Interviewer: The target is a DUF4375 domain-containing protein, with this sequence: MNEQSAIQFLSTVRKPLLTLHKAILDHERAGYEREFGPVTPAAFLQVLINGSGFRWLTPFSTIIANVDETLDAKDASPDDRIGAAEGVAALFSGEESAEFYERYQALLQASPEILHLHGTVVPLLNALKN

The starting binder is a nanobody, numbered sequentially along its chain rather than by an antibody scheme: EVQLVESGGGLVQPGGSLRLSCAASGFSFSTYLDSWVRQAPGKGLEWVATILQIINLTDYVDSVKGRFTISRDNAKKSLYLQMNSLRAEDTAVYYCAKNPFGSSEPRYRGQGTLVTVSS

The predicted pose of the binder on its target:
Amino acid sequence: MNEQSAIQFLSTVRKPLLTLHKAILDHERAGYEREFGPVTPAAFLQVLINGSGFRWLTPFSTIIANVDETLDAKDASPDDRIGAAEGVAALFSGEESAEFYERYQALLQASPEILHLHGTVVPLLNALKN
Amino acid sequence: EVQLVESGGGLVQPGGSLRLSCAASGFSFSTYLDSWVRQAPGKGLEWVATILQIINLTDYVDSVKGRFTISRDNAKKSLYLQMNSLRAEDTAVYYCAKNPFGSSEPRYRGQGTLVTVSS
């Protein structure tokens, strides 16, 4: 992978990743409410902050932050850009976090919306390989 | 590197209003927990408010609920705290902080902005 391909990938994958992240959080909120009853926005925010049950999402939010920082940084190196692109691929392949990968695969089975959004990311990942 | 710069503090009378700003560079706010914390003279840090913008969640310490509003402007990469009906006990240095979702390590950048509520 070269720097030019990495920049094109990062620029095009950014919005699909954010949309997918939001859909996952909305799905997780709905699941939490089914198990424990309705929660206020403030209460759910505290659950996300304090609850160990949501730490599996950290690799995803970290990768999105890396994409944003790499695209915004004036002094990002070719290695930084290539590394960020590889990090996105590693997240979805299960190489970054086995726990995220397993939970994500379950979400693809449970949610037509998340499966659809996954389908907007997959072609971008496949183009990066080639 | 993340750099955070707070502004908008000053001297204000009880009942008055101020709007604090926190400008950030080099990252998106949508995937972070963005917070305001404050430190009153001679006291420890107190959490004030947090926003998770991507799913529009906010929370506040009880003493400021109904008076303070946390918000973001994604285009300006800025975090705000609108403070209304200010009281003497709100006097503090206010800091903005960013914390990656699922991490317990908040980061403070910059020097803070002083808010003084006094007659």

Designer: Every structure described here, and every gain, loss or tie, is computed rather than measured.

Interviewer: The first step is F29S, in the binder's CDR1 loop. What happens?

Designer: F29 has no steady contact with the target in the starting design. The variant ranks about the same, so the start remains the running best. Serine touches target D68 and hydrogen-bonds to it, but that bond may only replace those both groups would make with water.

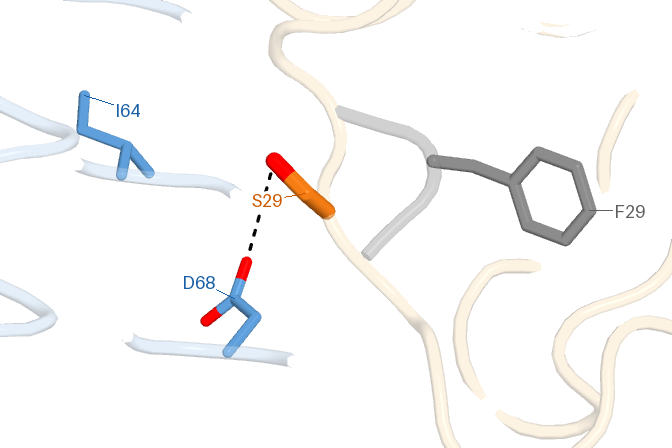
F29S beside target I64 and D68, with the old side chain gray, the new one orange and the target's residues blue. In every panel, a dashed line is a polar contact in that particular model; the discussion ignores those that don't recur across predictions.

Interviewer: What about I54D, in CDR2?

Designer: Binder I54 rests against target L18 and K22. With aspartate, predicted affinity is lower. D54 touches only K22, without forming a salt bridge, and binder Y32 loses its hydrogen bond to target E69. Lysine has a long hydrocarbon stem, so this spot probably suits a nonpolar neighbor despite the positive charge nearby.

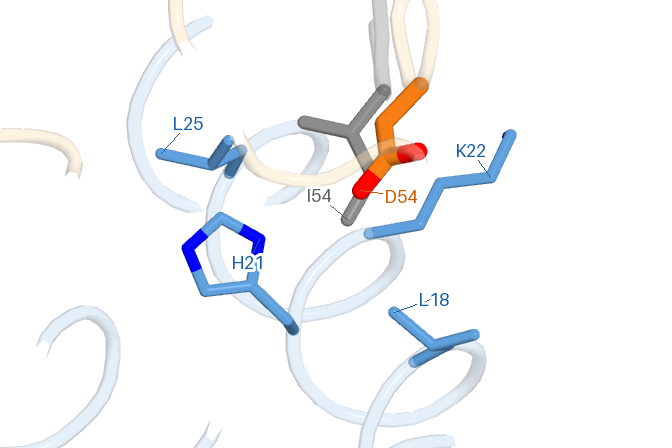
I54D with target L18, H21, K22 and L25.

Interviewer: And I54Y together with S103L, in CDR3?

Designer: I54 again starts against target L18 and K22, while binder S103 only grazes target T58. The pair ranks lower. Tyrosine contacts target H21 and K22 and hydrogen-bonds to H21, the new leucine finds no steady partner, and binder L57 loses touch with target F44. The bulky ring may displace CDR2, but neither change can be blamed alone.

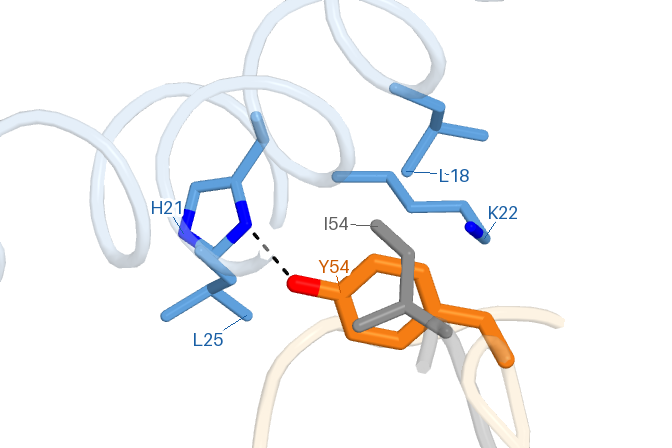
I54Y with target L18, H21, K22 and L25.

Interviewer: How does I55L, in CDR2, fare?

Designer: Binder I55 lies against target K22 and L25. The variant is expected to be a stronger binder and becomes the running best. Leucine keeps only the L25 contact, and binder I54 loses target L18, so the contacts don't explain the gain. Leucine branches farther from the backbone than isoleucine, which might let the loop sit more comfortably.

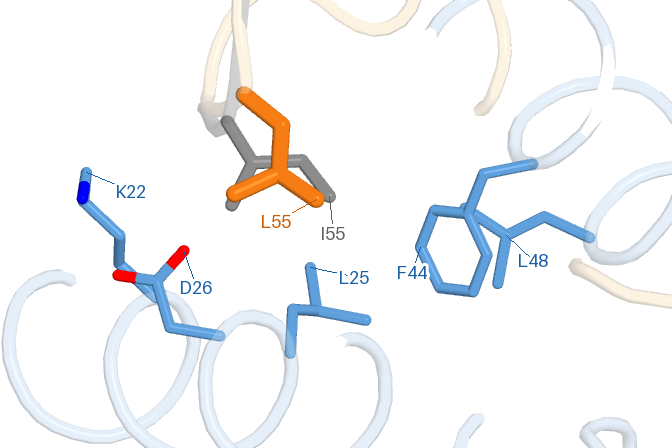
I55L among target K22, L25, D26, F44 and L48.

Interviewer: With L55 in place, what does F101L do in CDR3?

Designer: The F101 ring sits among target H21, L25, F54 and L57. Predicted affinity is essentially unchanged, and the running best keeps phenylalanine. Leucine touches target L25 and L48, its backbone hydrogen-bonds to target S61, and binder P100 also meets S61. This largely hydrophobic patch seems to accept either side chain.

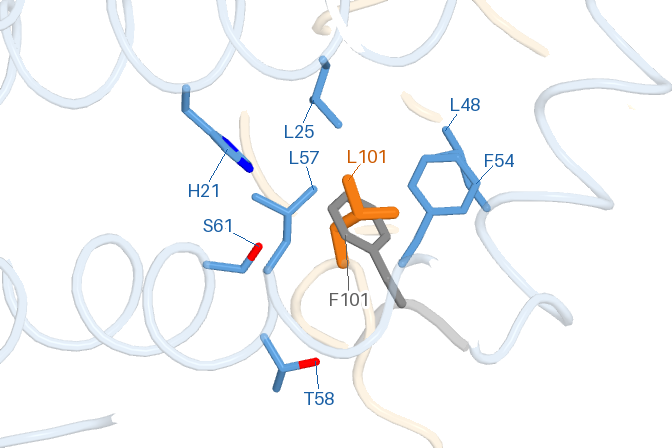
F101L with target H21, L25, L48, F54, L57, T58 and S61.

Interviewer: What comes of L57Q, in the binder's CDR2?

Designer: That leucine leans on target P41 and L45. The variant ranks far lower, and its placement on the target is too uncertain to describe contacts. A plausible reason is that glutamine's amide would have to shed water against a nonpolar surface that offers little hydrogen bonding in return.

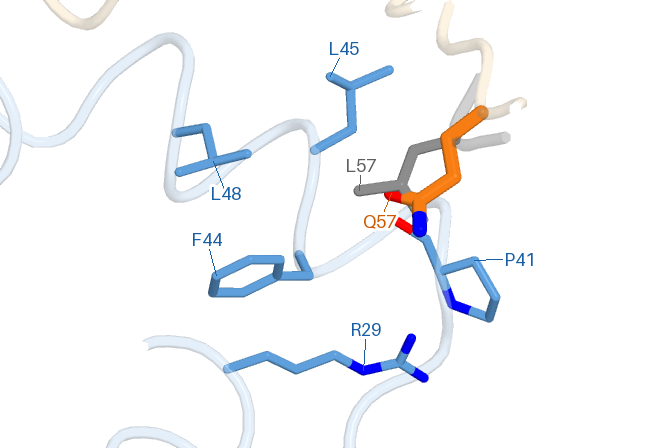
Binder L57Q with target R29, P41, F44, L45 and L48.

Interviewer: And D59E, in the same loop?

Designer: Binder D59 touches target A42 and hydrogen-bonds to target Q46. Glutamate is predicted to destabilize the complex greatly, and no reliable bound arrangement emerges. Since the charge is the same, the likely problem is reach: an extra methylene may carry the carboxylate past the place where it fits.

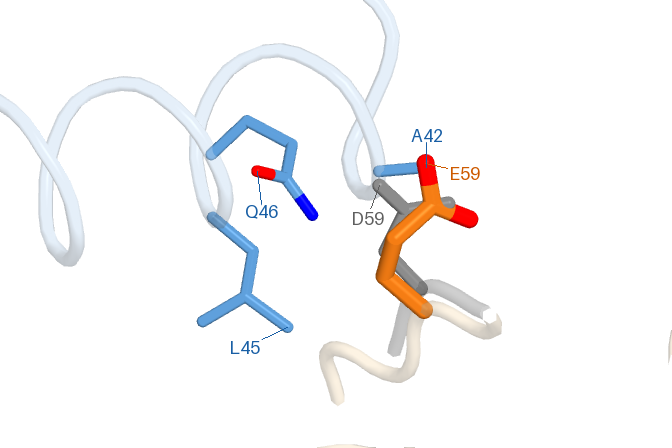
D59E with target A42, L45 and Q46.

Interviewer: Back at binder position 57, what does L57A do?

Designer: Leucine there contacts target P41 and L45. The alanine variant is expected to be a weaker binder. It still touches both, while binder L55 gains target F44 and binder P100 gains target S61. A methyl group probably covers the patch less fully. Taken with glutamine, this suggests that both size and nonpolar character matter here.

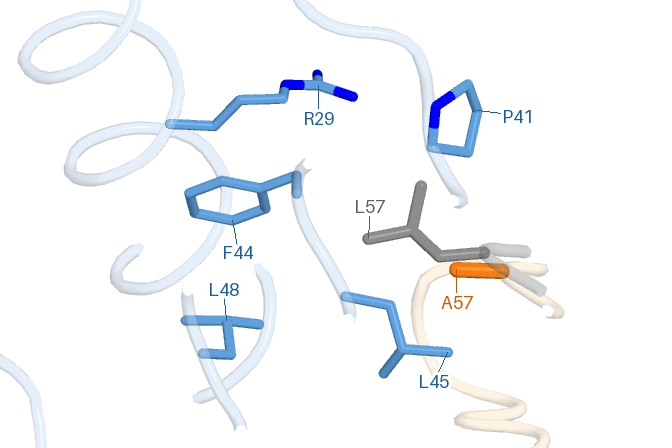
Binder L57A with target R29, P41, F44, L45 and L48.

Interviewer: How about G102Q, in CDR3?

Designer: Binder G102 uses its backbone to hydrogen-bond with target R55 and the backbones of target L48 and I49. The change ranks lower. Glutamine bonds to target T58 and the backbones of L48, G51 and R55, and lies against target L48, F54 and R55. Contacts also shift elsewhere, with binder V2 leaving target E69 and binder T50 leaving target I49. Making room for a side chain may disturb the overall fit more than the new bonds repay.

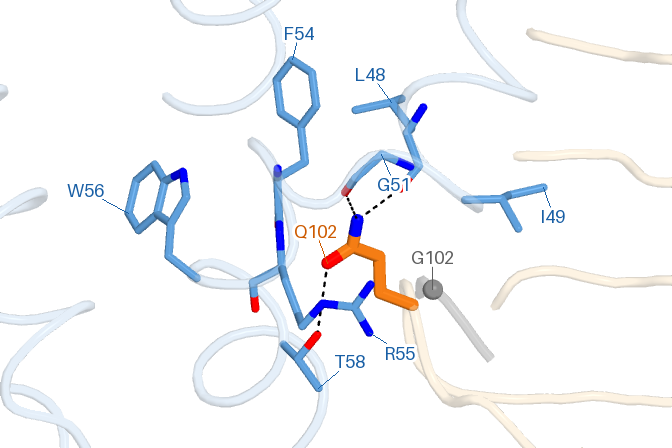
G102Q with target L48, G51, F54, R55 and T58, the old binder laid onto the new pose.

Interviewer: What is the effect of S28R, in CDR1?

Designer: Binder S28 hydrogen-bonds to target R14 and D68, and through its backbone to target D72. Predicted affinity is lower with arginine. It keeps the backbone bond and forms a salt bridge with D72, but gives up serine's other bonds and brings a positive charge close to R14. Those costs probably outweigh the salt bridge.

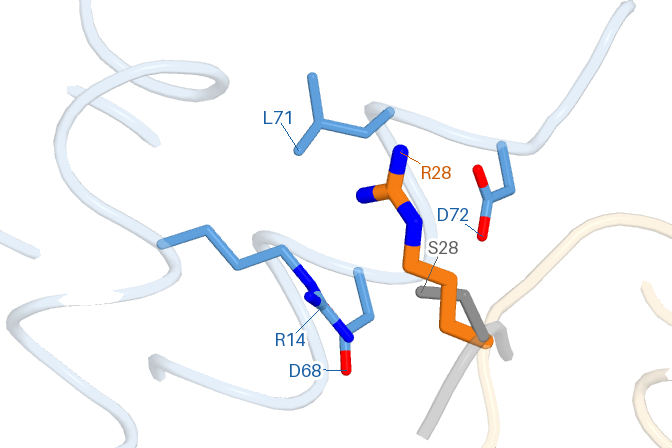
S28R with target R14, D68, L71 and D72.

Interviewer: What about D59A, in CDR2?

Designer: The aspartate touches target A42 and bonds to target Q46. Replacing it is predicted to destabilize the complex. Alanine contacts target A42 and L45, but the Q46 bond is gone. Since glutamate also ranks lower, the position seems to favor a polar group at aspartate's particular length.

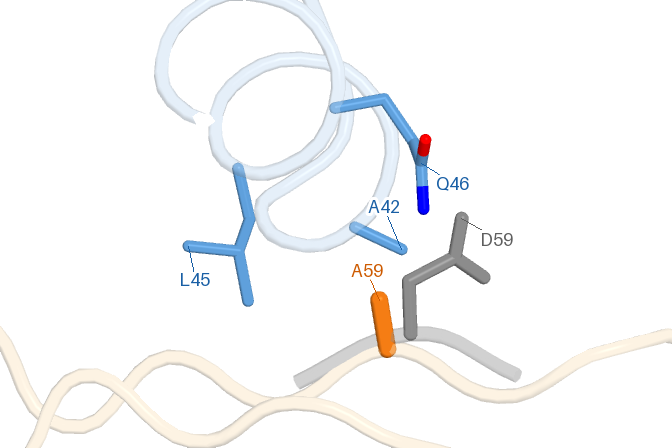
D59A with target A42, L45 and Q46.

Interviewer: This step combines F29S and F101L. How does it compare?

Designer: In the running best, F29 lies against target R14, L18 and D68, and F101 against target H21, L25, F54 and L57. The pair ranks higher, and both changes are carried forward. S29 hydrogen-bonds to target R14 and D68, while L101 touches target L25 and L48 and bonds through its backbone to S61. Binder P100 and R107 gain contacts, and binder V2, F27 and T31 lose some. Each change is neutral singly, though F29S is judged without L55, so the smaller side chains may work together to let the binder settle differently.

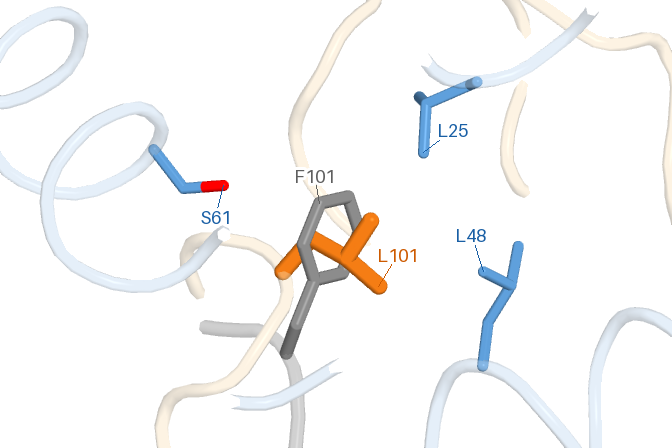
F101L with target L25, L48 and S61, the old binder laid onto the new pose.

Interviewer: What happens with T58I, in the binder's CDR2?

Designer: That threonine only brushes target P41, A42 and L45. Predicted affinity is higher, making this the running best. Isoleucine itself makes just glancing contact with A42 and L45. Elsewhere, binder V2 regains target E69 and binder S29 settles against target A65 and D68, while P100 and R107 lose their recent gains. These contacts offer no clear explanation.

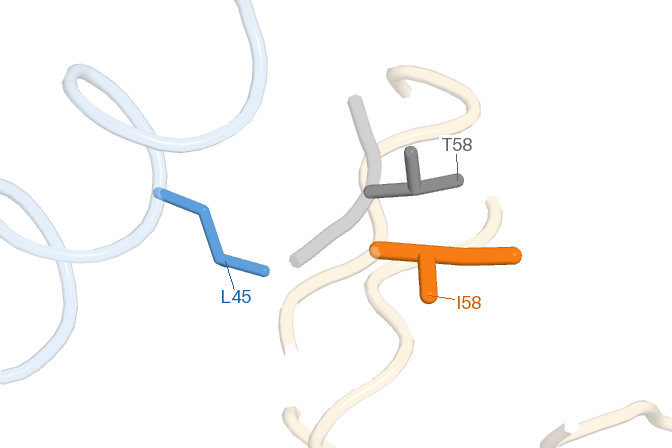
Binder T58I beside target L45.

Interviewer: And N99R, in CDR3?

Designer: Binder N99 has no lasting contact with the target. Arginine is predicted to stabilize the complex and joins the running best. It hydrogen-bonds to the backbone of target I49, although binder L101 loses its contact with target L57 and its backbone bond to target T58. The longer side chain probably reaches a carbonyl that asparagine cannot.

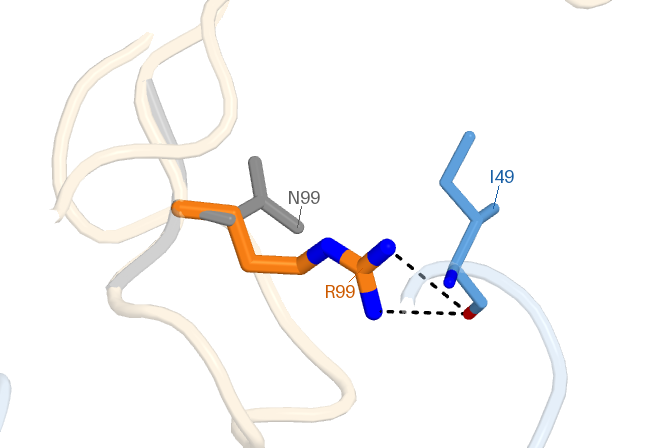
N99R beside target I49.

Interviewer: How do F27L in CDR1 and P100R in CDR3 fare together?

Designer: F27 rests on target D68 and D72, with a backbone bond to D72, and P100 just skims target S61 and T62. This variant is expected to be a weaker binder. Leucine preserves the F27 contacts, and arginine hydrogen-bonds to T62. Binder L101 regains target L57 and T58, but binder T31 loses its packing against target H21 and S61, and binder L55 leaves target F44. Removing proline may loosen CDR3, though the two changes cannot be separated.

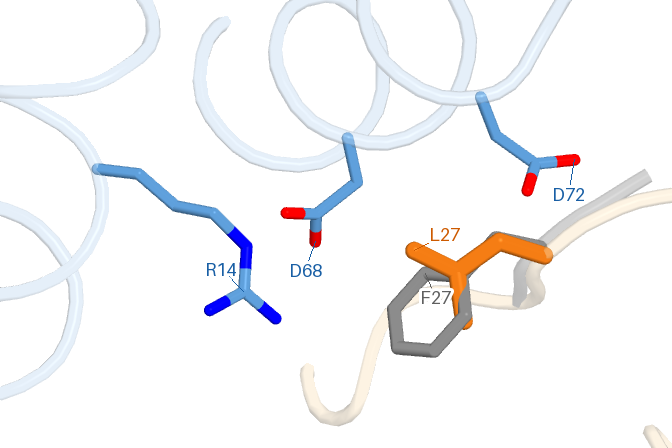
F27L with target R14, D68 and D72.

Interviewer: What does Y32A do, in CDR1?

Designer: Binder Y32 lies on target A65 and hydrogen-bonds to target E69. The change ranks lower. Alanine makes no steady contact, binder S29 loses A65, and binder T31 loses its hold on target S61. Tyrosine likely supplies both surface coverage and a well-placed hydroxyl, and may support its neighbors too.

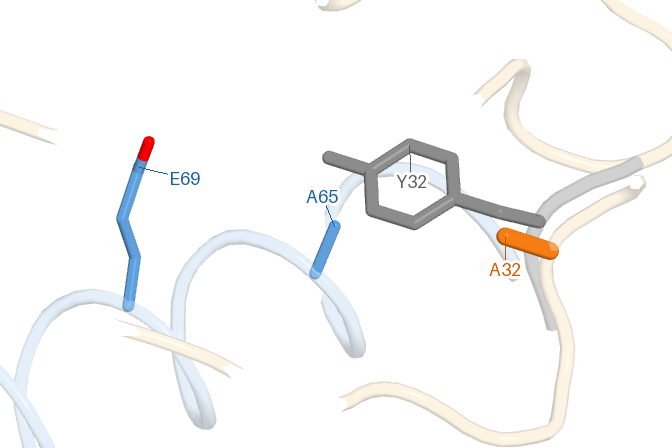
Y32A with target A65 and E69.

Interviewer: Which design is best overall?

Designer: The one carrying F29S, I55L, T58I, N99R and F101L. It ranks far higher than the start, and its interface is predicted with confidence. Its sequence is: EVQLVESGGGLVQPGGSLRLSCAASGFSSSTYLDSWVRQAPGKGLEWVATILQILNLIDYVDSVKGRFTISRDNAKKSLYLQMNSLRAEDTAVYYCAKRPLGSSEPRYRGQGTLVTVSS

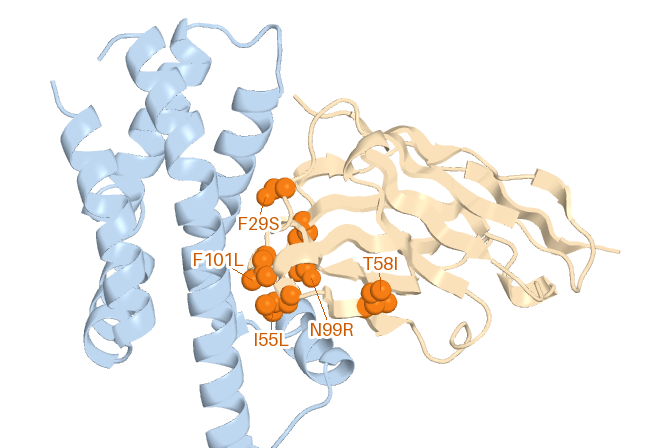
The whole final complex, with the target pale blue, the binder pale orange and the side chains that differ from the start as orange spheres.

Interviewer: So what does this target want from a binder?

Designer: The predictions favor medium-sized nonpolar side chains on the helical surface formed by target K22, L25, P41, F44, L45 and L48. Binder I54, L55, L57 and L101 cover it, with leucine at 101 preferred when paired with S29. Isoleucine is also favored at binder position 58, for unclear reasons.

Around that surface, they favor polar groups of the proper reach: binder D59 for target Q46, Y32 for target E69, R99 for the backbone of target I49, and small serines at 28 and 29 near target R14 and D68. Glycine is preferred to glutamine at binder position 102.

The binder changes most strongly disfavored are glutamine at 57 and glutamate at 59. The predictions also argue against trimming 32, 57 or 59 to alanine, placing aspartate at 54, or putting arginine at 28 beside target R14. A new hydrogen bond or salt bridge does not by itself raise predicted affinity, so each should be weighed against what it displaces.